The chemical problem at this site was to cover exposed hydrocarbon while accommodating the charges around it. The target, a putative bacterial endonuclease, presented leucine, methionine, proline and isoleucine side chains among glutamates, an arginine and small polar groups, spread over helices, strands and loops. The starting binder was a helical miniprotein of 86 residues.

Target sequence: MEKYYVYLLVSLMDNSWYIGYTSNLDERIIQHNSGRTITTSKKMPWEILYYEVSFTKQDAIAREKYLKSGMGRRYLKNRLKNQLDF

Starting binder sequence: SLKLRMYFARASKPNQVDAVAKELGLTDKQKKALKALAESFAKRSKEIHEEAGKDGKRDDAYYRAVYFGMNALFEEDKAKFLEILS

Predicted structure:
């Protein structure tokens, strides 16, 4: 059964967030932290804060869209409060 | 902590050291040591990228070499950063 990861990265440079999905999370993190991905390369290094697993691509895509929304970001801030508090 | 890891990541860039030193209330001695560490980090980062790309290719092997080289560099210099703050 193929797994699709919807994940959240935080930039250690400026605290900005990146949300994406992938079928191979380890390889995707390598891409983000090696300069291979243009959209994230200038704010390396990135640290993973959260991920979810979906068993269909369609559910992962829908979930990624939700988490990128204002409501989704509020959900993540609340859920990850202890991880995000300094 | 995440906040401390963010300061370390920012301080690895020479042009960010003055701001990080101010935010952390560092002494002039600590700030000077941090600048030296940032310059060393920048030089070693350049060497990692040059070695990874010595065959002129920007392929999967290049990005994996950069990732693992930079990860090791970050872990090593994190210890030095914490020592400066102590």
């Amino acid at each position: 059964m193929e797994k699709y990861y919807v994940y959240l990265l935080v930039s250690l440079m400026d605290n900005s967030w990146y949300i994406g999905y992938t079928s191979n999370l380890d390889e995707r993190i390598i891409q983000h932290n090696s300069g291979r991905t243009i959209t994230t390369s200038k704010k390396m290094p990135w640290e993973i804060l959260y991920y979810e697993v979906s068993f269909t691509k369609q559910d992962a895509i829908a979930r990624e869209k939700y988490l990128k929304s204002g409501m989704g970001r509020r959900y993540l801030k609340n859920r990850l409060k202890n991880q995000l508090d300094f | 902590s995440l906040k401390l890891r963010m300061y370390f990541a920012r301080a690895s860039k020479p042009n960010q050291v003055d701001a990080v030193a101010k935010e952390l209330g560092l002494t002039d001695k600590q700030k000077k040591a941090l600048k030296a560490l940032a310059e060393s980090f920048a030089k070693r980062s350049k060497e990692i990228h040059e070695e990874a790309g010595k065959d002129g290719k920007r392929d999967d092997a290049y990005y994996r070499a950069v990732y693992f080289g930079m990860n090791a560099l970050f872990e090593e210099d994190k210890a030095k950063f914490l020592e400066i703050l102590s």

Every structure and effect reported here came from computational prediction, not measurement. At the start, the binder's first helix lay against the target's Leu12, Met13, Pro45, Glu47 and Phe86, while its fourth helix covered the target's surface from Glu27 to Arg36. Each design was built on and compared with the template, meaning the best design up to that point.

Design 1 changed leucine 2 to aspartate and arginine 10 to methionine, both in the first helix. The predicted outcome was a large loss of affinity. Binder Leu2 had rested on the target's Phe86, and Arg10 on its Met13. The variant had no reliable pose, so its contacts could not be read, although a carboxylate would plausibly be a poor partner for a phenyl ring.

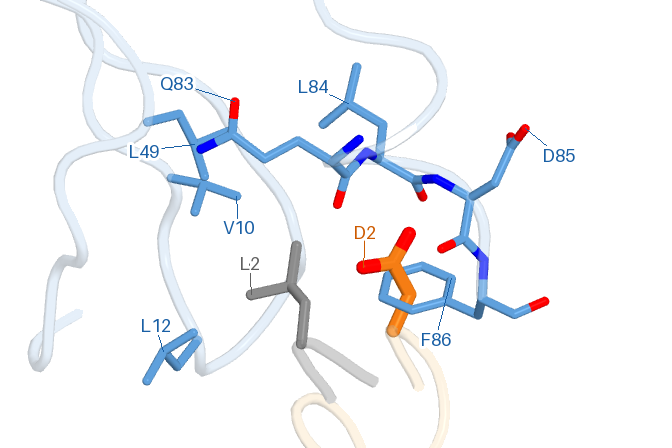
Leucine 2 to aspartate, overlaid on the template's pose near target Leu84 and Phe86, with the old side chain gray, the new one orange and target residues blue. Each close-up shows one of several predicted models, with close polar atoms joined by dashes; some don't hold up in repeat predictions, and the text doesn't count them.

Design 2 changed glycine 25 to lysine, in a loop, and phenylalanine 41 to tyrosine, in the third helix. Against the template, computed binding was better. Neither position held a steady target contact before or after, though binder Arg5 and Phe74 both gained packing on the target's Leu12. An indirect effect on the binder's shape was possible, but neither change could be credited alone. This design became the template.

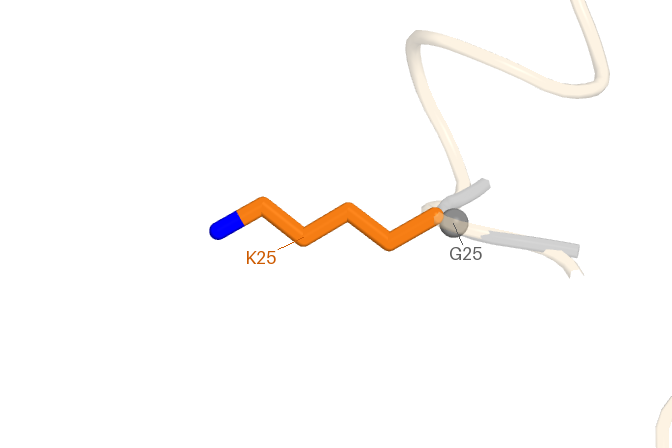
Glycine 25 to lysine, with no target residue near enough to draw.

Design 3 introduced glutamine 16 to asparagine, alanine 33 to lysine and arginine 64 to tyrosine, with no real shift in predicted binding. On the fourth helix, Arg64 had formed a salt bridge with the target's Glu27 and packed on its Ile30. Tyrosine hydrogen-bonded to Glu27 and packed on both, apparently an even trade. Binder Asn16 only grazed target Met13, and Lys33 found no partner.

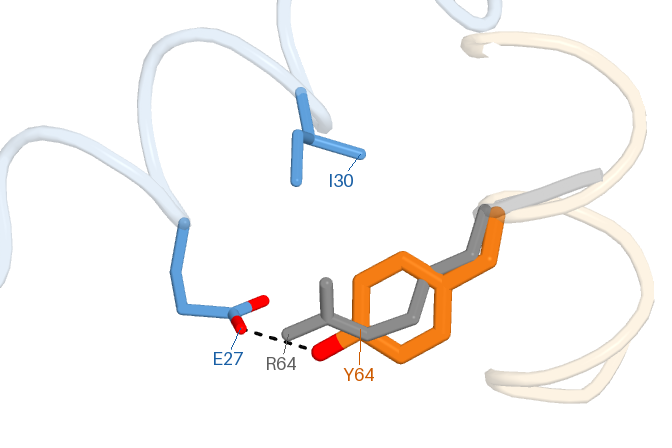
Arginine 64 to tyrosine beside target Glu27 and Ile30.

Design 4 combined lysine 35 to leucine, arginine 64 to tyrosine and valine 66 to isoleucine. All told, it was modelled to bind about as well as the template. Binder Tyr64 again engaged target Glu27 and Ile30, and Ile66 sat on target Ser34 as valine had, its extra carbon reaching nothing new. Position 35, in the third helix, stayed off the interface.

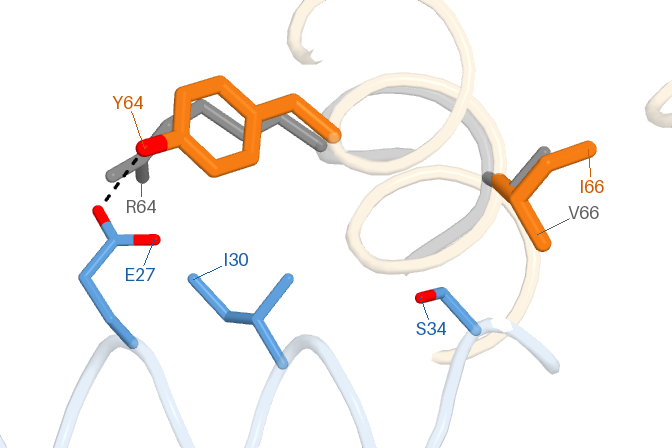
Arginine 64 to tyrosine and valine 66 to isoleucine, with target Glu27, Ile30 and Ser34.

In design 5, methionine 6 to glutamine and arginine 64 to lysine were expected to leave binding much as it was. Binder Met6 had packed on the target's Leu12 and Asn15; glutamine, similar in length, kept the first contact and hydrogen-bonded to Asn15. Lys64 supplied both a positive charge for target Glu27 and a hydrocarbon stem for Ile30, as arginine had.

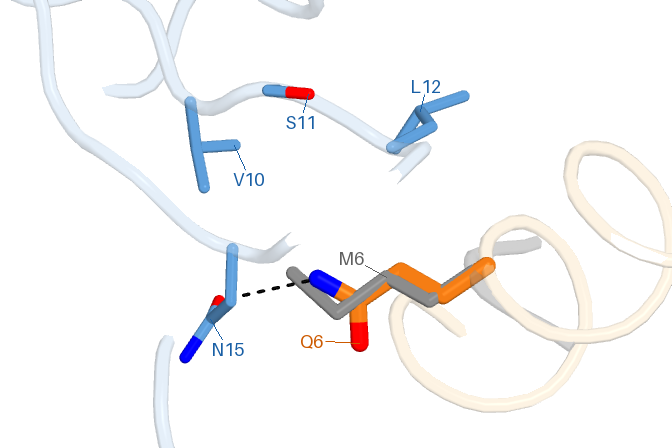
Methionine 6 to glutamine near target Leu12 and Asn15.

Design 6 changed arginine 10 to lysine, lysine 13 to glutamate and arginine 64 to alanine. The computed verdict was sharply reduced binding. Binder Lys10 scarcely reached target Met13, though Glu13, in the loop after the first helix, still packed there. Ala64 was too short for either target Glu27 or Ile30. Cover had thinned on two patches at once, and either loss could have mattered.

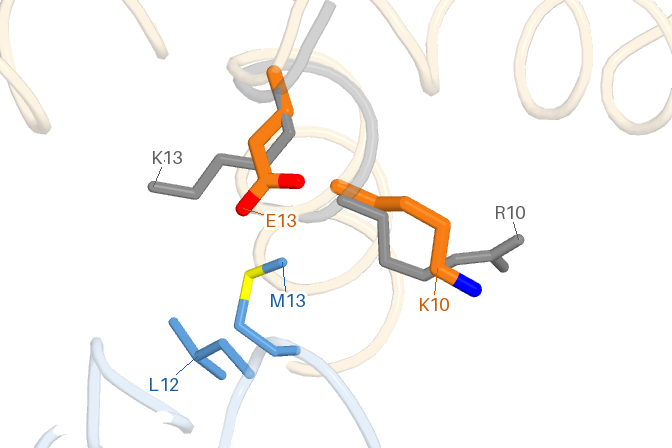
Arginine 10 to lysine and lysine 13 to glutamate near target Leu12 and Met13.

For design 7, alanine 9 to phenylalanine with valine 66 to threonine, the prediction was a steep drop in affinity. Binder Ala9 had fitted against target Leu12 and Pro45. The ring added Met13, and the binder's N terminus gained contacts, but binder Lys13 left Met13 and Phe74 left Pro45, suggesting that the bulk displaced its neighbors. The more polar Thr66 also lost valine's hold on target Ser34.

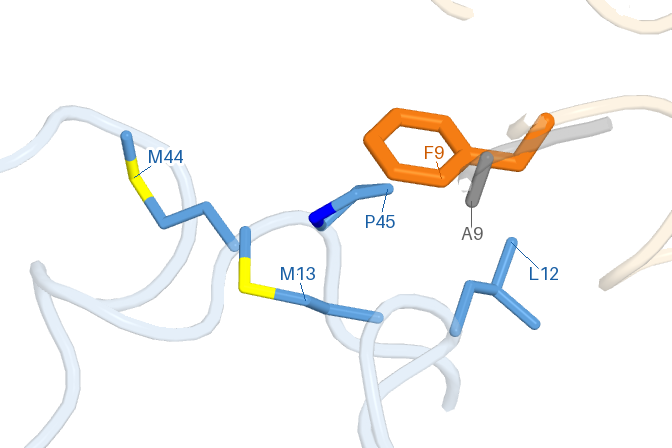
Alanine 9 to phenylalanine among target Leu12, Met13, Met44 and Pro45.

Design 8 changed methionine 6 to arginine, alanine 9 to leucine and arginine 10 to glutamine, and came out far worse than the template in modelled binding. Binder Arg6 retained methionine's partners and Leu9 extended to target Met13, but Gln10 let go of that residue. Binder Lys13, Val66 and Phe74 also lost contacts. Crowding at position 9 and the shorter side chain at 10 were both plausible causes.

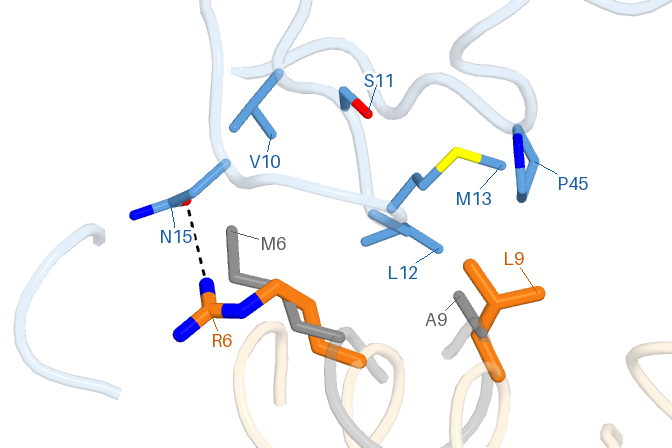
Methionine 6 to arginine and alanine 9 to leucine, with target Leu12, Met13, Asn15 and Pro45.

Design 9 introduced arginine 10 to tryptophan and tyrosine 67 to glutamine, which brought a severe decline in predicted binding. No dependable pose emerged. In the template, binder Tyr67 had spread its ring over target Ile30 and Asn33, a surface that glutamine would probably cover less well. A rigid indole might equally have failed to replace arginine's flexible chain on target Met13.

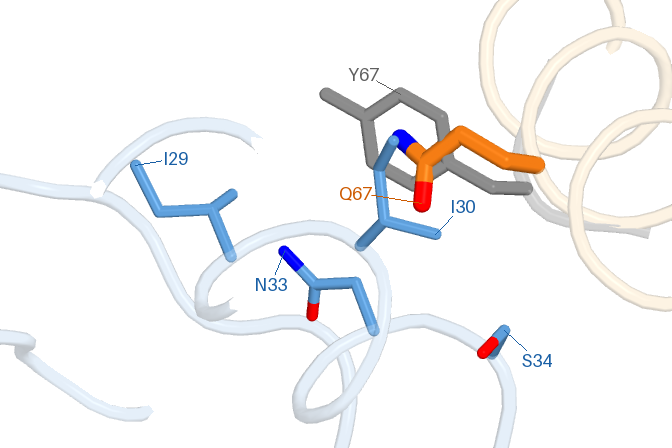
Tyrosine 67 to glutamine, overlaid on the template's pose near target Ile30 and Asn33.

Design 10, with leucine 2 to phenylalanine and alanine 9 to valine, was predicted to bind essentially no differently. Binder Leu2 had only brushed the target's Val10, Leu12, Glu47, Leu49, Leu84 and Phe86. Phenylalanine packed on all but the last and made a backbone hydrogen bond to Asp85. Val9 kept alanine's partners, while binder Lys13 slipped off target Met13. The added contacts brought no net benefit, and the template stayed.

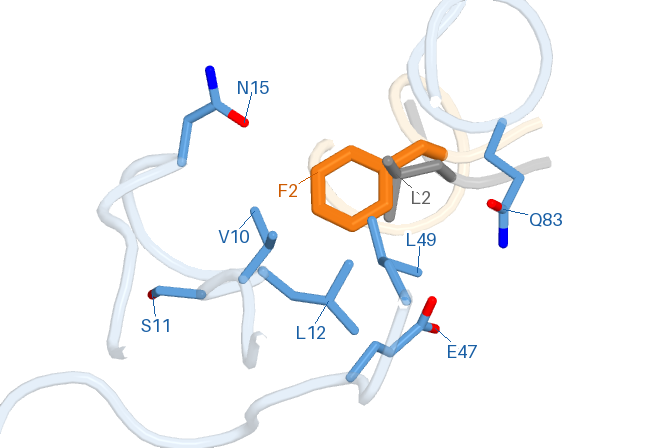
Leucine 2 to phenylalanine near target Val10, Leu12, Glu47 and Leu49.

In design 11, aspartate 60 to asparagine, tyrosine 63 to tryptophan and arginine 64 to tyrosine were expected to weaken binding greatly. Binder Asp60's salt bridge with target Arg36 became a hydrogen bond. Trp63 kept tyrosine's packing on target Ser34 and Arg36 and added Gly35, while Tyr64 touched only Ile30. Since Tyr64 had been tolerated before, suspicion fell on the lost charge at 60 or the larger ring at 63.

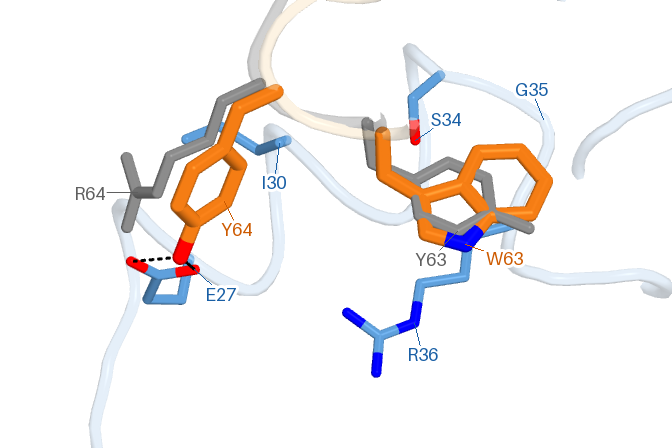
Tyrosine 63 to tryptophan and arginine 64 to tyrosine, with target Glu27, Ile30, Ser34 and Arg36.

Design 12 changed tyrosine 63 to aspartate and arginine 64 to asparagine, and the verdict was much reduced binding in the model. Binder Asp63 gained a hydrogen bond to target Ser34 and a salt bridge with Arg36. However, Asn64 lost target Glu27 and hardly met Ile30, and binder Phe74 came off Pro45. The new polar bonds apparently could not compensate for shortening both side chains.

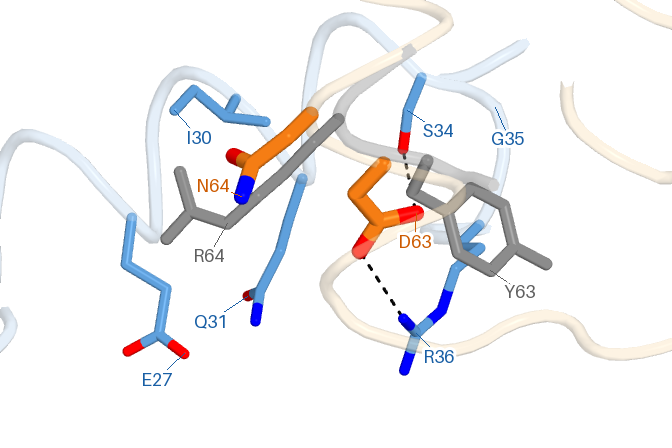
Tyrosine 63 to aspartate and arginine 64 to asparagine, with target Glu27, Ile30, Ser34 and Arg36.

Design 13 made three changes: glutamine 16 to asparagine, histidine 49 to tyrosine and lysine 78 to phenylalanine. The predicted result was a gain of affinity. These positions, in the second, third and fourth helices, had held no steady target contact. Afterward binder Asn16 skimmed target Met13, Tyr49 skimmed Met44, and Phe78 remained clear. Such light touches did not explain the gain, and Asn16 had already appeared in design 3 without net benefit. All three were carried into the new template.

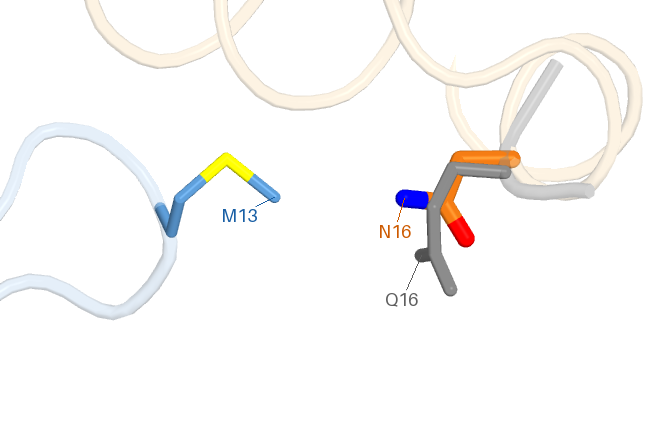
Glutamine 16 to asparagine beside target Met13.

Design 14 changed leucine 2 to phenylalanine, lysine 3 to serine and alanine 9 to valine; its computed binding was far below the template's. Binder position 2 exchanged target Leu84 for Val10, Leu49 and Gln83, and Ser3 hydrogen-bonded to the backbone of Asp85, where lysine had been free. Binder Val9 and Phe74 both lost target Pro45, suggesting a shifted fit. Two of these changes had been tolerated in design 10, but on a different template, so serine could not be singled out.

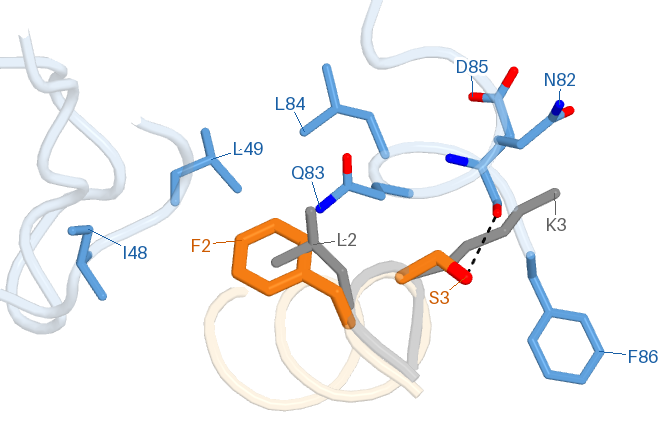
Leucine 2 to phenylalanine and lysine 3 to serine near target Leu49, Gln83, Leu84 and Asp85, with the old binder laid onto the new pose.

Design 15 introduced lysine 35 to leucine and valine 66 to isoleucine and gave no appreciable shift in expected binding. Binder position 35 again had no target partner, and Ile66 took over valine's packing on target Ser34. Either branched hydrocarbon seemed adequate against that small residue.

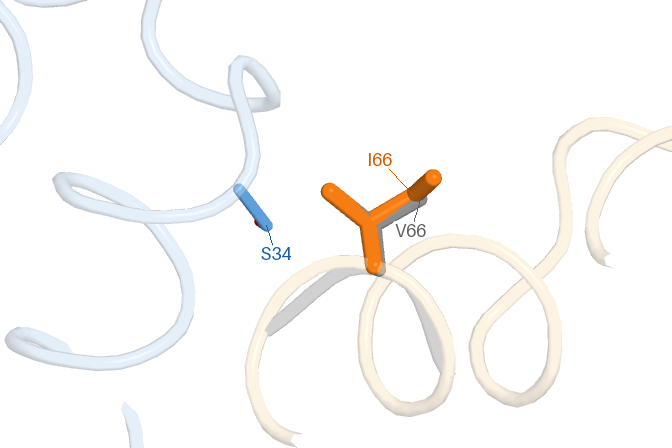
Valine 66 to isoleucine against target Ser34.

Design 16 carried leucine 2 to alanine, arginine 5 to phenylalanine and arginine 10 to histidine. It was predicted to bind far more weakly. In the template these first-helix residues had covered target Leu84, Leu12 and Met13 respectively, and Arg5 had also formed a salt bridge with Glu47, which phenylalanine could not do. Without a trustworthy pose, the damage could not be apportioned.

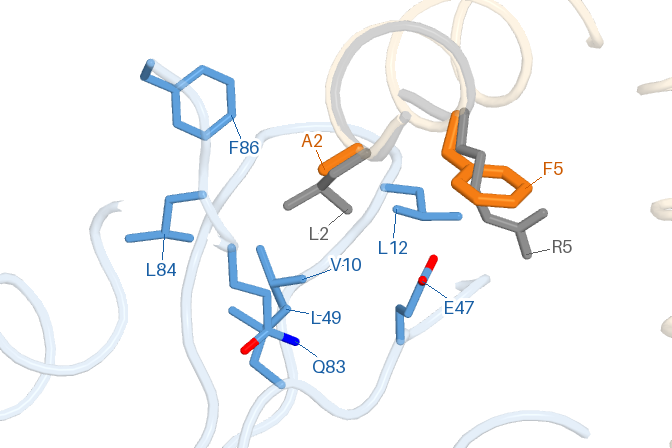
Leucine 2 to alanine and arginine 5 to phenylalanine, overlaid on the template's pose near target Leu12, Glu47 and Leu84.

In design 17, methionine 6 to phenylalanine, tyrosine 63 to glutamate and tyrosine 67 to leucine were expected to weaken binding severely. The modelled placement was uncertain. Binder Met6 had nestled among target Val10, Leu12, Asn15 and Phe86, where a stiff ring might fit badly. The fourth helix also gave up the two aromatic faces that had covered target Ile30, Asn33, Ser34 and Arg36.

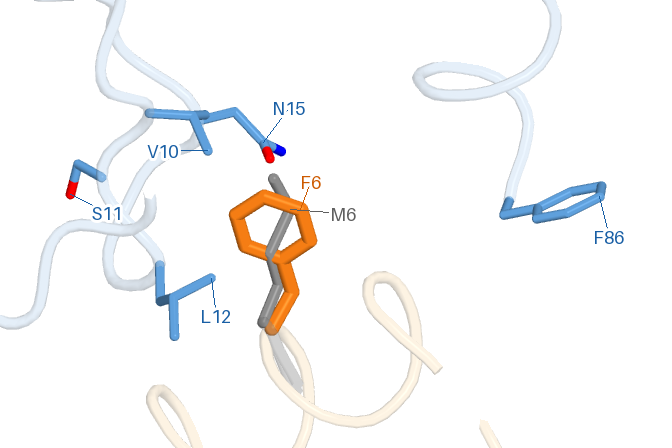
Methionine 6 to phenylalanine among target Val10, Leu12, Asn15 and Phe86.

Design 18 changed arginine 5 to methionine, lysine 13 to phenylalanine and asparagine 16 to aspartate. The predicted verdict was reduced binding. Binder Met5 kept the packing on target Leu12 and Glu47 but could not form the salt bridge, a plausible source of the loss. Binder Phe13 still lay on target Met13, Asp16 gave up its faint touch there, and Leu2 moved from target Leu84 to Glu47.

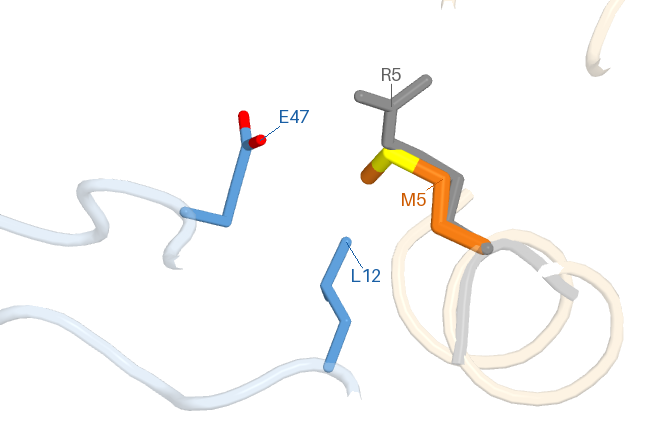
Arginine 5 to methionine beside target Leu12 and Glu47.

For design 19, lysine 32 to alanine, arginine 64 to tyrosine and valine 66 to isoleucine, the predicted affinity was about unchanged. Binder position 32 lay off the interface. Tyr64 once more replaced the salt bridge to target Glu27 with a hydrogen bond and packed on Ile30, although binder Phe68 lost its own contact with Ile30. Ile66 remained on target Ser34.

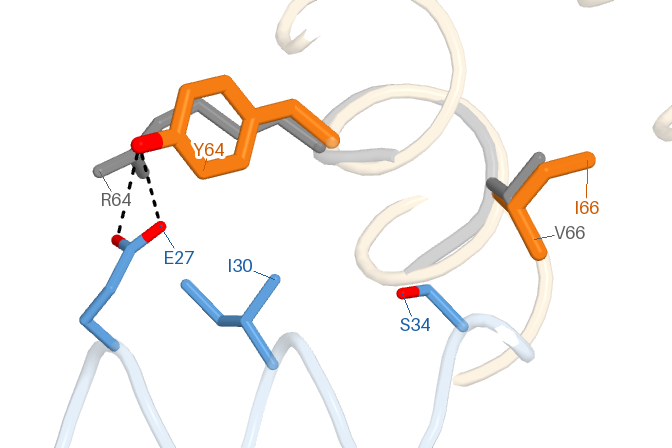
Arginine 64 to tyrosine and valine 66 to isoleucine near target Glu27, Ile30 and Ser34.

Design 13 was the best overall, with a confidently modelled interface and far stronger predicted binding than the start. It carried Lys25 and Tyr41 from design 2, together with Asn16, Tyr49 and Phe78.

Final binder sequence: SLKLRMYFARASKPNNVDAVAKELKLTDKQKKALKALAESYAKRSKEIYEEAGKDGKRDDAYYRAVYFGMNALFEEDFAKFLEILS

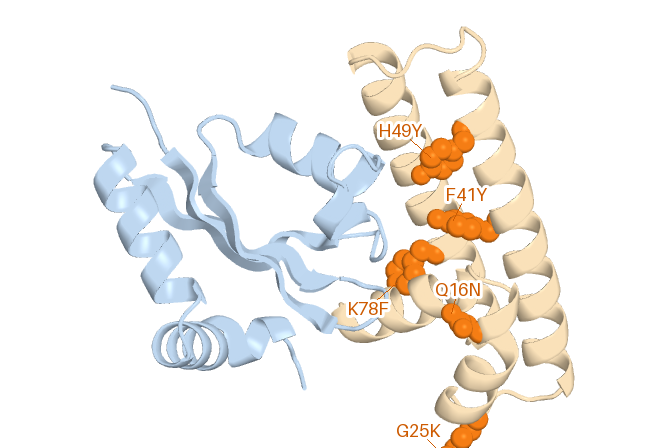
The final complex, with the target pale blue, the binder pale orange and the side chains that differ from the start as orange spheres.

The predictions favored keeping the original interface, and both gains came from positions with little or no target contact. Because changes came in groups, the individual preferences were inferences. On the binder's first helix, they pointed to a hydrophobe at 2 near target Leu84, a long cation at 5 for Glu47, a flexible chain at 6 and a small residue at 9 against Leu12 and Pro45. Arg10 and Lys13 covered target Met13, and every design that replaced Arg10 was predicted to be far worse.

On the fourth helix, the predictions favored an acid at 60 for target Arg36, tyrosines at 63 and 67 over the Ile30 to Arg36 surface, and valine or isoleucine at 66 on Ser34. Position 64 accepted arginine, lysine or tyrosine, each able to reach both target Glu27 and Ile30, while binder Phe68 and Phe74 added cover on Ile30, Leu12 and Pro45. They argued against bulk at 9, short side chains at 64, removing the charges at 5 and 60, and trading aromatic cover for extra polar bonds.